Student: Which surface of the target does this minibinder cover?

Tutor: A helical stretch, with neighboring strands and a loop, on an antibiotic biosynthesis monooxygenase from Siminovitchia fordii. Every structure and outcome here is computed, not measured.

Student: The target sequence is: MYIMIRKMVVTEGNAHKVIEQFSKEGIIEKQDGFIDVTVMKEKARRGEETVVAMIRWESEDHWKNWEKSDAHLAGHRAKKEQPKPDYLLRTEVSMYTVQTIKKAAN

The starting binder, our first baseline, is: GDEEIEKFIKETEKIIEELKKVLEKMKKSGNSDFEKVIKFIKEKFFELLLAIDMIVDPESELYKKLEKVFYKLLDVYFAVKEEREKKKQ

In silico complex, binder last:
Amino acid sequence: MYIMIRKMVVTEGNAHKVIEQFSKEGIIEKQDGFIDVTVMKEKARRGEETVVAMIRWESEDHWKNWEKSDAHLAGHRAKKEQPKPDYLLRTEVSMYTVQTIKKAAN
Amino acid sequence: GDEEIEKFIKETEKIIEELKKVLEKMKKSGNSDFEKVIKFIKEKFFELLLAIDMIVDPESELYKKLEKVFYKLLDVYFAVKEEREKKKQ
């Protein structure tokens, strides 16, 4: 299991815009090896808001295949002429290989 | 660092110019290995996306340079795919 975490810091009042983007029906959830996306909002800070998208893949190779896919590249091409959102201040990306998952006792 | 990314940008720009020459040869050839070229370009996209993701500030000059190179490569990539589709007919 492979996880990509995208941390996005936005101007105050604009977290919902990023949350909506990750909540909408899209293309990524149809890809081989996509497990899910969890969207999290950091609890209140003054002046800035932080949203984290945690995207889970069955393997690193499934993630690489998505990154190189025509669907992903076409999405980037479509954004070429669009202005960047003025509410996005910083973005940080990190990738993780899942070592273990501790499940609830059930 | 910044110097390594600047070198990567310059090297990638040279590769894009070579790919444009390869595309012109493919247009004149009746039998071209499109899949080998497409695979090569996809690996370059992966490298560029990783490099872009290393840059925290999307307003930095380095980020803007990487994006510019990324979009130049996208133009070449889709031109190669277009030529492949023409040859299939």
């Amino acid at each position: 299991m492979y996880i990509m975490i995208r941390k996005m810091v936005v101007t105050e009042g604009n977290a919902h815009k990023v949350i909506e983007q990750f909540s909408k029906e899209g293309i990524i959830e149809k890809q081989d090896g996509f497990i899910d996306v969890t969207v999290m909002k950091e609890k209140a800070r003054r002046g800035e808001e932080t949203v984290v998208a945690m995207i889970r893949w069955e393997s690193e190779d499934h993630w690489k295949n998505w990154e190189k896919s025509d669907a992903h590249l076409a999405g980037h091409r479509a954004k070429k002429e669009q202005p960047k959102p003025d509410y996005l201040l910083r973005t940080e990306v990190s990738m993780y290989t899942v070592q273990t998952i501790k499940k609830a006792a059930n | 660092g910044d110097e390594e990314i600047e070198k990567f940008i310059k090297e990638t720009e040279k590769i894009i110019e070579e790919l444009k020459k390869v595309l012109e040869k493919m247009k004149k050839s009746g039998n071209s290995d499109f899949e080998k070229v497409i695979k090569f370009i996809k690996e370059k996209f992966f490298e560029l996306l990783l490099a872009i993701d290393m840059i925290v500030d999307p307003e930095s000059e380095l980020y803007k340079k990487l994006e510019k190179v990324f979009y130049k490569l996208l133009d070449v990539y889709f031109a190669v795919k277009e030529e492949r589709e023409k040859k299939k007919q």

The first round is F70W, in binder helix 3, where F70 packs on target L73 and H76. Upgrade or downgrade?

Tutor: A large predicted downgrade, with no reliable bound pose. The bulkier indole probably doesn't fit against the target helix.

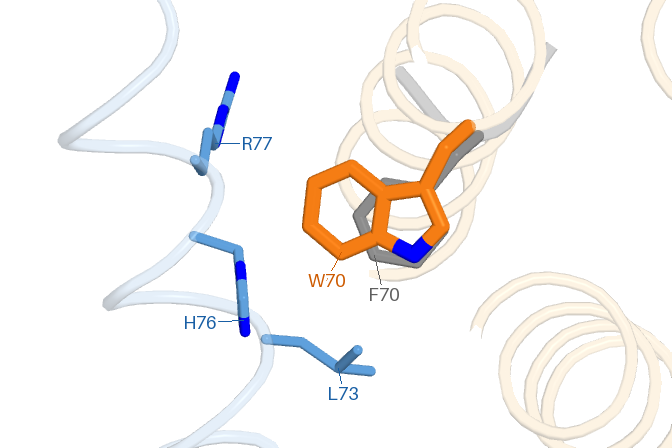
F70W near target L73, H76 and R77, with the old side chain gray, the new one orange and target residues blue. These views use one predicted model apiece and draw its polar contacts as dashes; some don't hold up in repeat predictions, and the text doesn't count them.

Student: Next come L74F and Y77K, in helix 3. L74 packs on target L73, H76 and R77; Y77 touches L73 and hydrogen-bonds to D70. What is the expected outcome?

Tutor: Probably much diminished binding, and the complex is again uncertain. Crowding at 74 or losing the ring at 77 could be responsible.

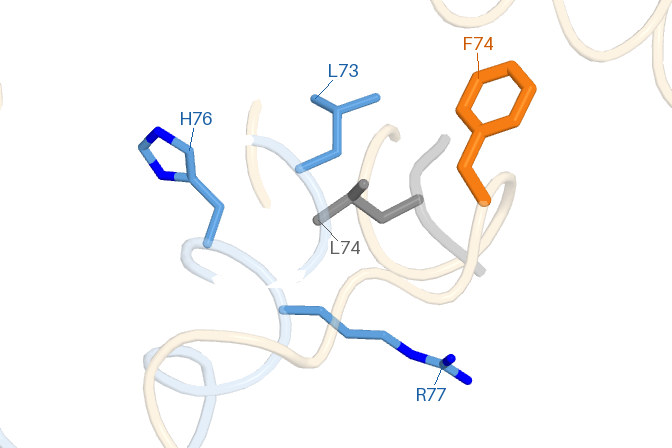
L74F laid onto the earlier pose, with target L73, H76 and R77.

Student: Assume E43N, in helix 2, where E43 forms a salt bridge with target K68. Is binding predicted to drop?

Tutor: No, it's predicted to stay level. Asparagine hydrogen-bonds to K68, so a neutral polar partner seems sufficient. The baseline keeps E43.

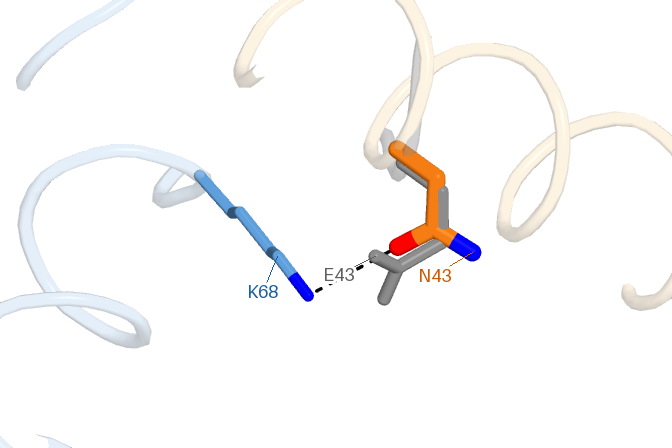
E43N beside target K68.

Student: In helix 2, L50 packs on target W63, while D53 pairs with target R6, touches V93 and sits near the target's like-charged E67. L50A with D53E would impair recognition. True?

Tutor: True, the prediction is plainly worse. E53 keeps R6 and V93, but A50 loses W63. That missing hydrophobic contact is the likelier cause, though neither swap appears alone.

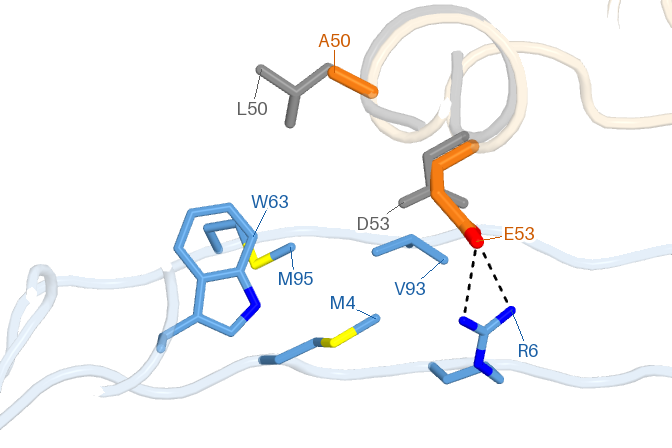
L50A and D53E with target M4, R6, W63, V93 and M95.

Student: Binder loop residue P58 grazes target K84, L88, L89 and R90. Is P58I neutral?

Tutor: Yes, neutral in the prediction. Isoleucine packs on L88, apparently to little advantage, and proline stays.

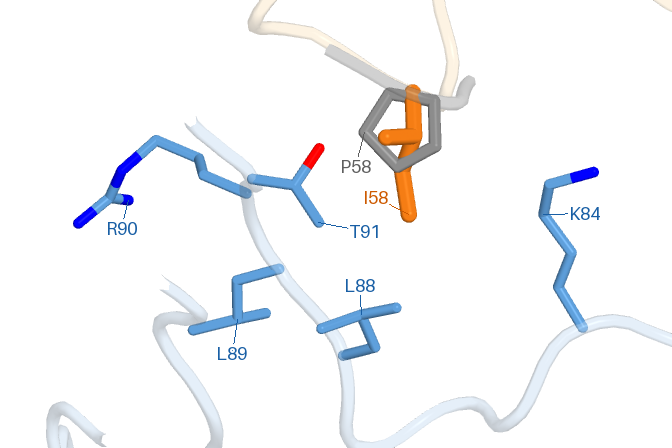
P58I with target K84, L88, L89, R90 and T91.

Student: Its neighbor E59 has no lasting target contact. Is E59R an upgrade or a downgrade?

Tutor: A predicted upgrade, and the new baseline. Arginine only brushes target L88 and L89, so contacts hardly explain it. The charge reversal might suit the target loop, which carries D86.

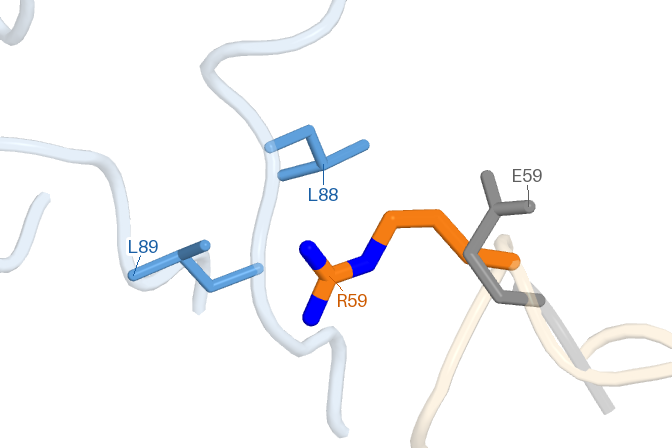
E59R near target L88 and L89.

Student: Now K42Y and L49I in helix 2, with K81H in helix 3. Both lysines form salt bridges with target D70, and L49 packs on target H72 and H76. What should we expect?

Tutor: Probably far weaker binding. Y42 hydrogen-bonds to D70 and packs on L73, but I49 and H81 make only glancing contacts, and binder L74 loses target L73 and H76. Removing both charges beside D70 may contribute.

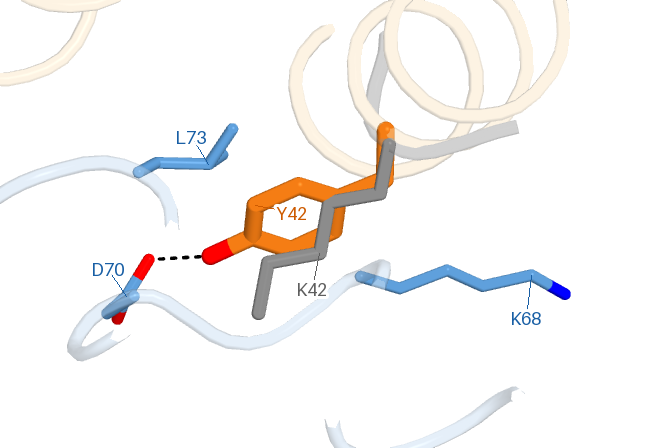
K42Y with target K68, D70 and L73.

Student: Assume L50M, V56S and K81L. L50 packs on target W63, and K81 pairs with D70. Loop residue V56 touches target R90 and makes a backbone hydrogen bond with T91. Does predicted binding drop?

Tutor: No, it's predicted to rise, and all three enter the baseline. M50 still covers W63, S56 keeps the backbone bond without the R90 packing, and L81 hardly reaches D70. Binder D53 also no longer sits close to target E67, perhaps easing repulsion. No single swap can be credited, but the salt bridge from 81 looks dispensable.

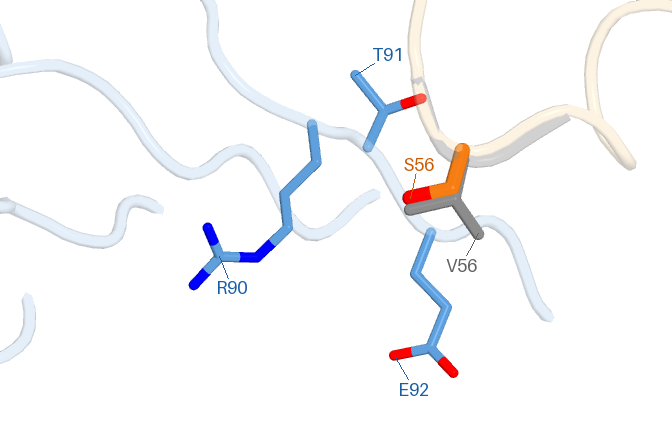
V56S with target R90, T91 and E92.

Student: F46, in helix 2, packs on target W63, K64, E67 and K68. L49 rests on H76, and helix 3's Y71 on K80. F46W, L49I and Y71K together would impair recognition. True?

Tutor: True, predicted recognition suffers badly, with no dependable pose. Tryptophan may overfill its site, branched isoleucine may fit poorly, or lysine may repel target K80.

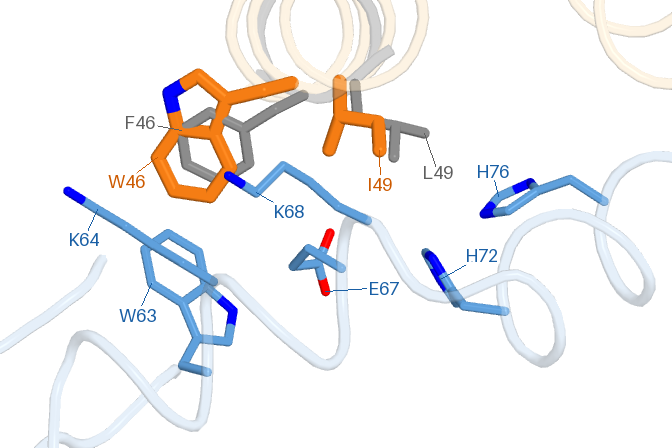
F46W and L49I with target W63, K64, E67, K68, H72 and H76.

Student: K25 in helix 1 and V80 in helix 3 make no steady contact with the target. Are K25E and V80F neutral together?

Tutor: Yes, they're predicted to be neutral. The new residues don't engage the target either, which probably explains it. Neither is kept.

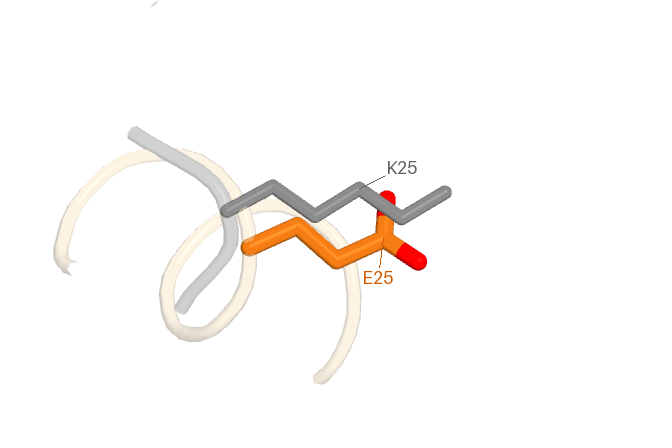
K25E, with no target residue close enough to draw.

Student: Next are E67T, F70Y and L74K, in helix 3. Binder E67 pairs with target K84; F70 and L74 pack on L73 and H76, and L74 also on R77. Upgrade or downgrade?

Tutor: A steep downgrade in the model, leaving the placement uncertain. Plausibly, losing a salt bridge while putting a hydroxyl and a charge into hydrophobic packing is too much.

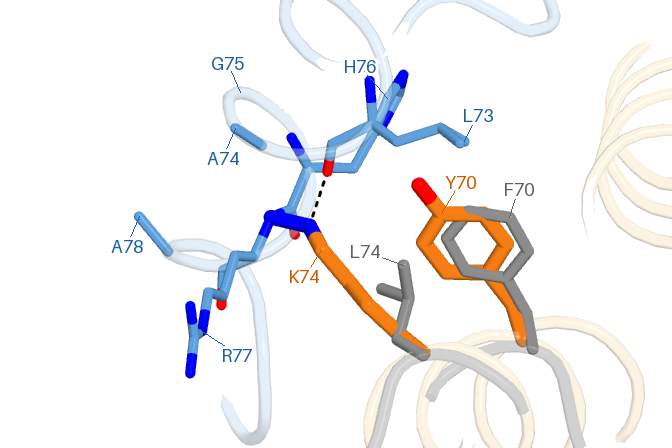
L74K and F70Y with target L73, A74, G75, H76, R77 and A78.

Student: S56V and R59E restore the original loop. S56 bonds to target T91 through the backbone, and R59 skims D86, L88 and L89. What is the expected outcome?

Tutor: Probably diminished binding. V56 keeps that bond and regains R90, while E59 loses touch with the target. This fits the earlier preference for arginine at 59, but leaves serine's share unsettled.

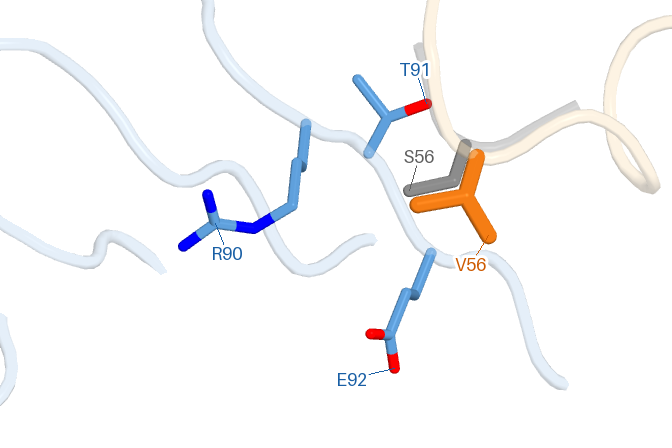
S56V with target R90, T91 and E92.

Student: Assume D33N and Y71F. D33, in a binder loop, has no stable target contact, and Y71 packs on target K80. Is a drop predicted?

Tutor: No, binding is predicted to hold level, so the baseline stands. N33 makes no lasting contact, and F71 still packs on K80.

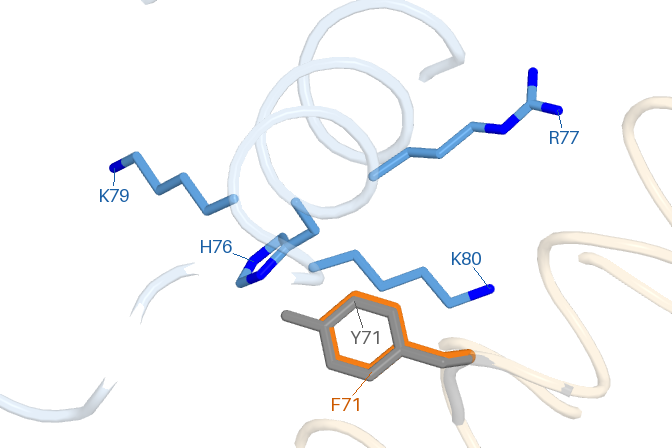
Y71F with target H76, R77, K79 and K80.

Student: Y71F alone, changing that ring on target K80, would impair recognition. True?

Tutor: Not true; predicted recognition stays steady. F71 retains the packing, and binder R59 gains contact with target D86. The hydroxyl seems optional, though Y71 stays.

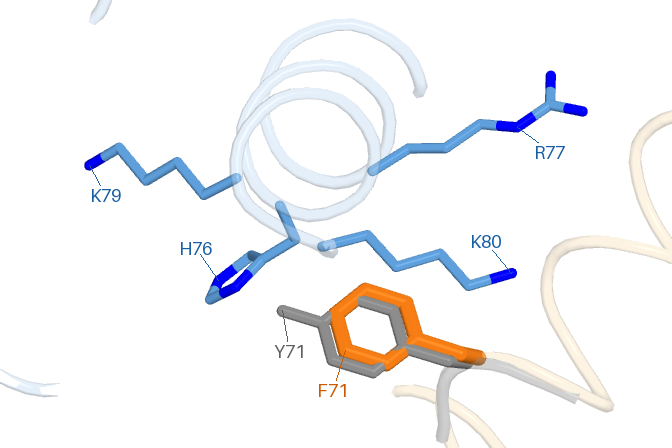
Y71F as a single swap, with target H76, R77, K79 and K80.

Student: Is K42Y neutral by itself? In this baseline, K42 packs on target K68 and pairs with D70.

Tutor: No, it's predicted to be strongly detrimental. Y42 keeps K68, packs on L73 and hydrogen-bonds to D70, but the salt bridge is gone. Binder L74 again loses target L73 and H76, and binder Y77 stops packing on D70. The ring probably disturbs its neighbors' fit, which could also explain the earlier round containing K42Y.

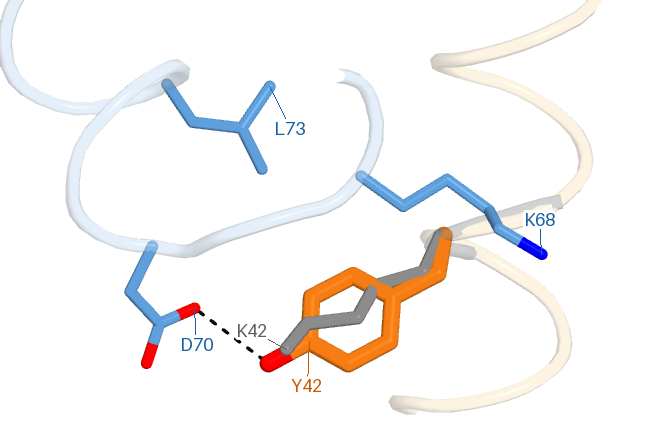
K42Y with target K68, D70 and L73.

Student: Take F45L and M54S, in helix 2. F45 packs on target L73, and M54 has no steady target contact. Upgrade or downgrade?

Tutor: A predicted upgrade, and both join the baseline. L45 still packs on L73, S54 makes no steady contact, and binder S56 gains another hydrogen bond to target T91's backbone. Smaller side chains may let the binder settle better, but their contributions can't be separated.

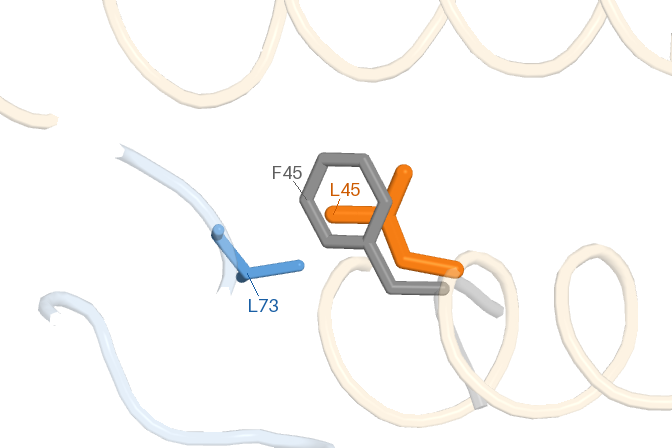
F45L beside target L73.

Student: Which design is best overall?

Tutor: That one, carrying F45L, L50M, M54S, V56S, E59R and K81L. It is predicted to bind far better than the start, with a confidently modelled interface.

Its sequence is: GDEEIEKFIKETEKIIEELKKVLEKMKKSGNSDFEKVIKFIKEKLFELLMAIDSISDPRSELYKKLEKVFYKLLDVYFAVLEEREKKKQ

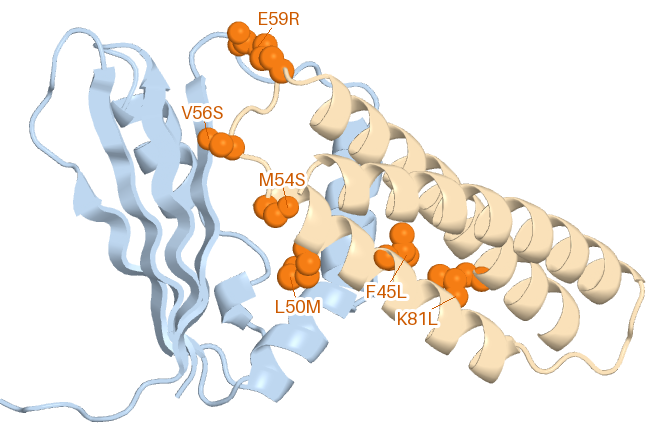
The final complex, with the target pale blue, the binder pale orange and side chains that differ from the start as orange spheres.

Student: So what does this target want from a binder?

Tutor: The predictions favor closely fitting hydrophobic side chains against its helices. Binder F46 and M50 cover target W63, while L45, L49, F70, L74, Y77 and F78 spread over the patch formed by target L73, H76 and R77. Either tyrosine or phenylalanine at binder 71 suits target K80.

Around that, the favored design pairs charges: binder K42 with target D70, D53 with R6, E67 with K84, and D75 with K80. Binder 43 can meet target K68 with glutamate or asparagine. In the binder loop, the predictions favor arginine over glutamate at 59, and every residue modelled at 56 keeps the backbone bond to target T91.

They argue most clearly against tryptophan at binder 70 and tyrosine at 42, each costly alone. Alanine at 50, tryptophan at 46, isoleucine at 49, and phenylalanine or lysine at 74 also deserve caution, though that evidence comes only from combined swaps.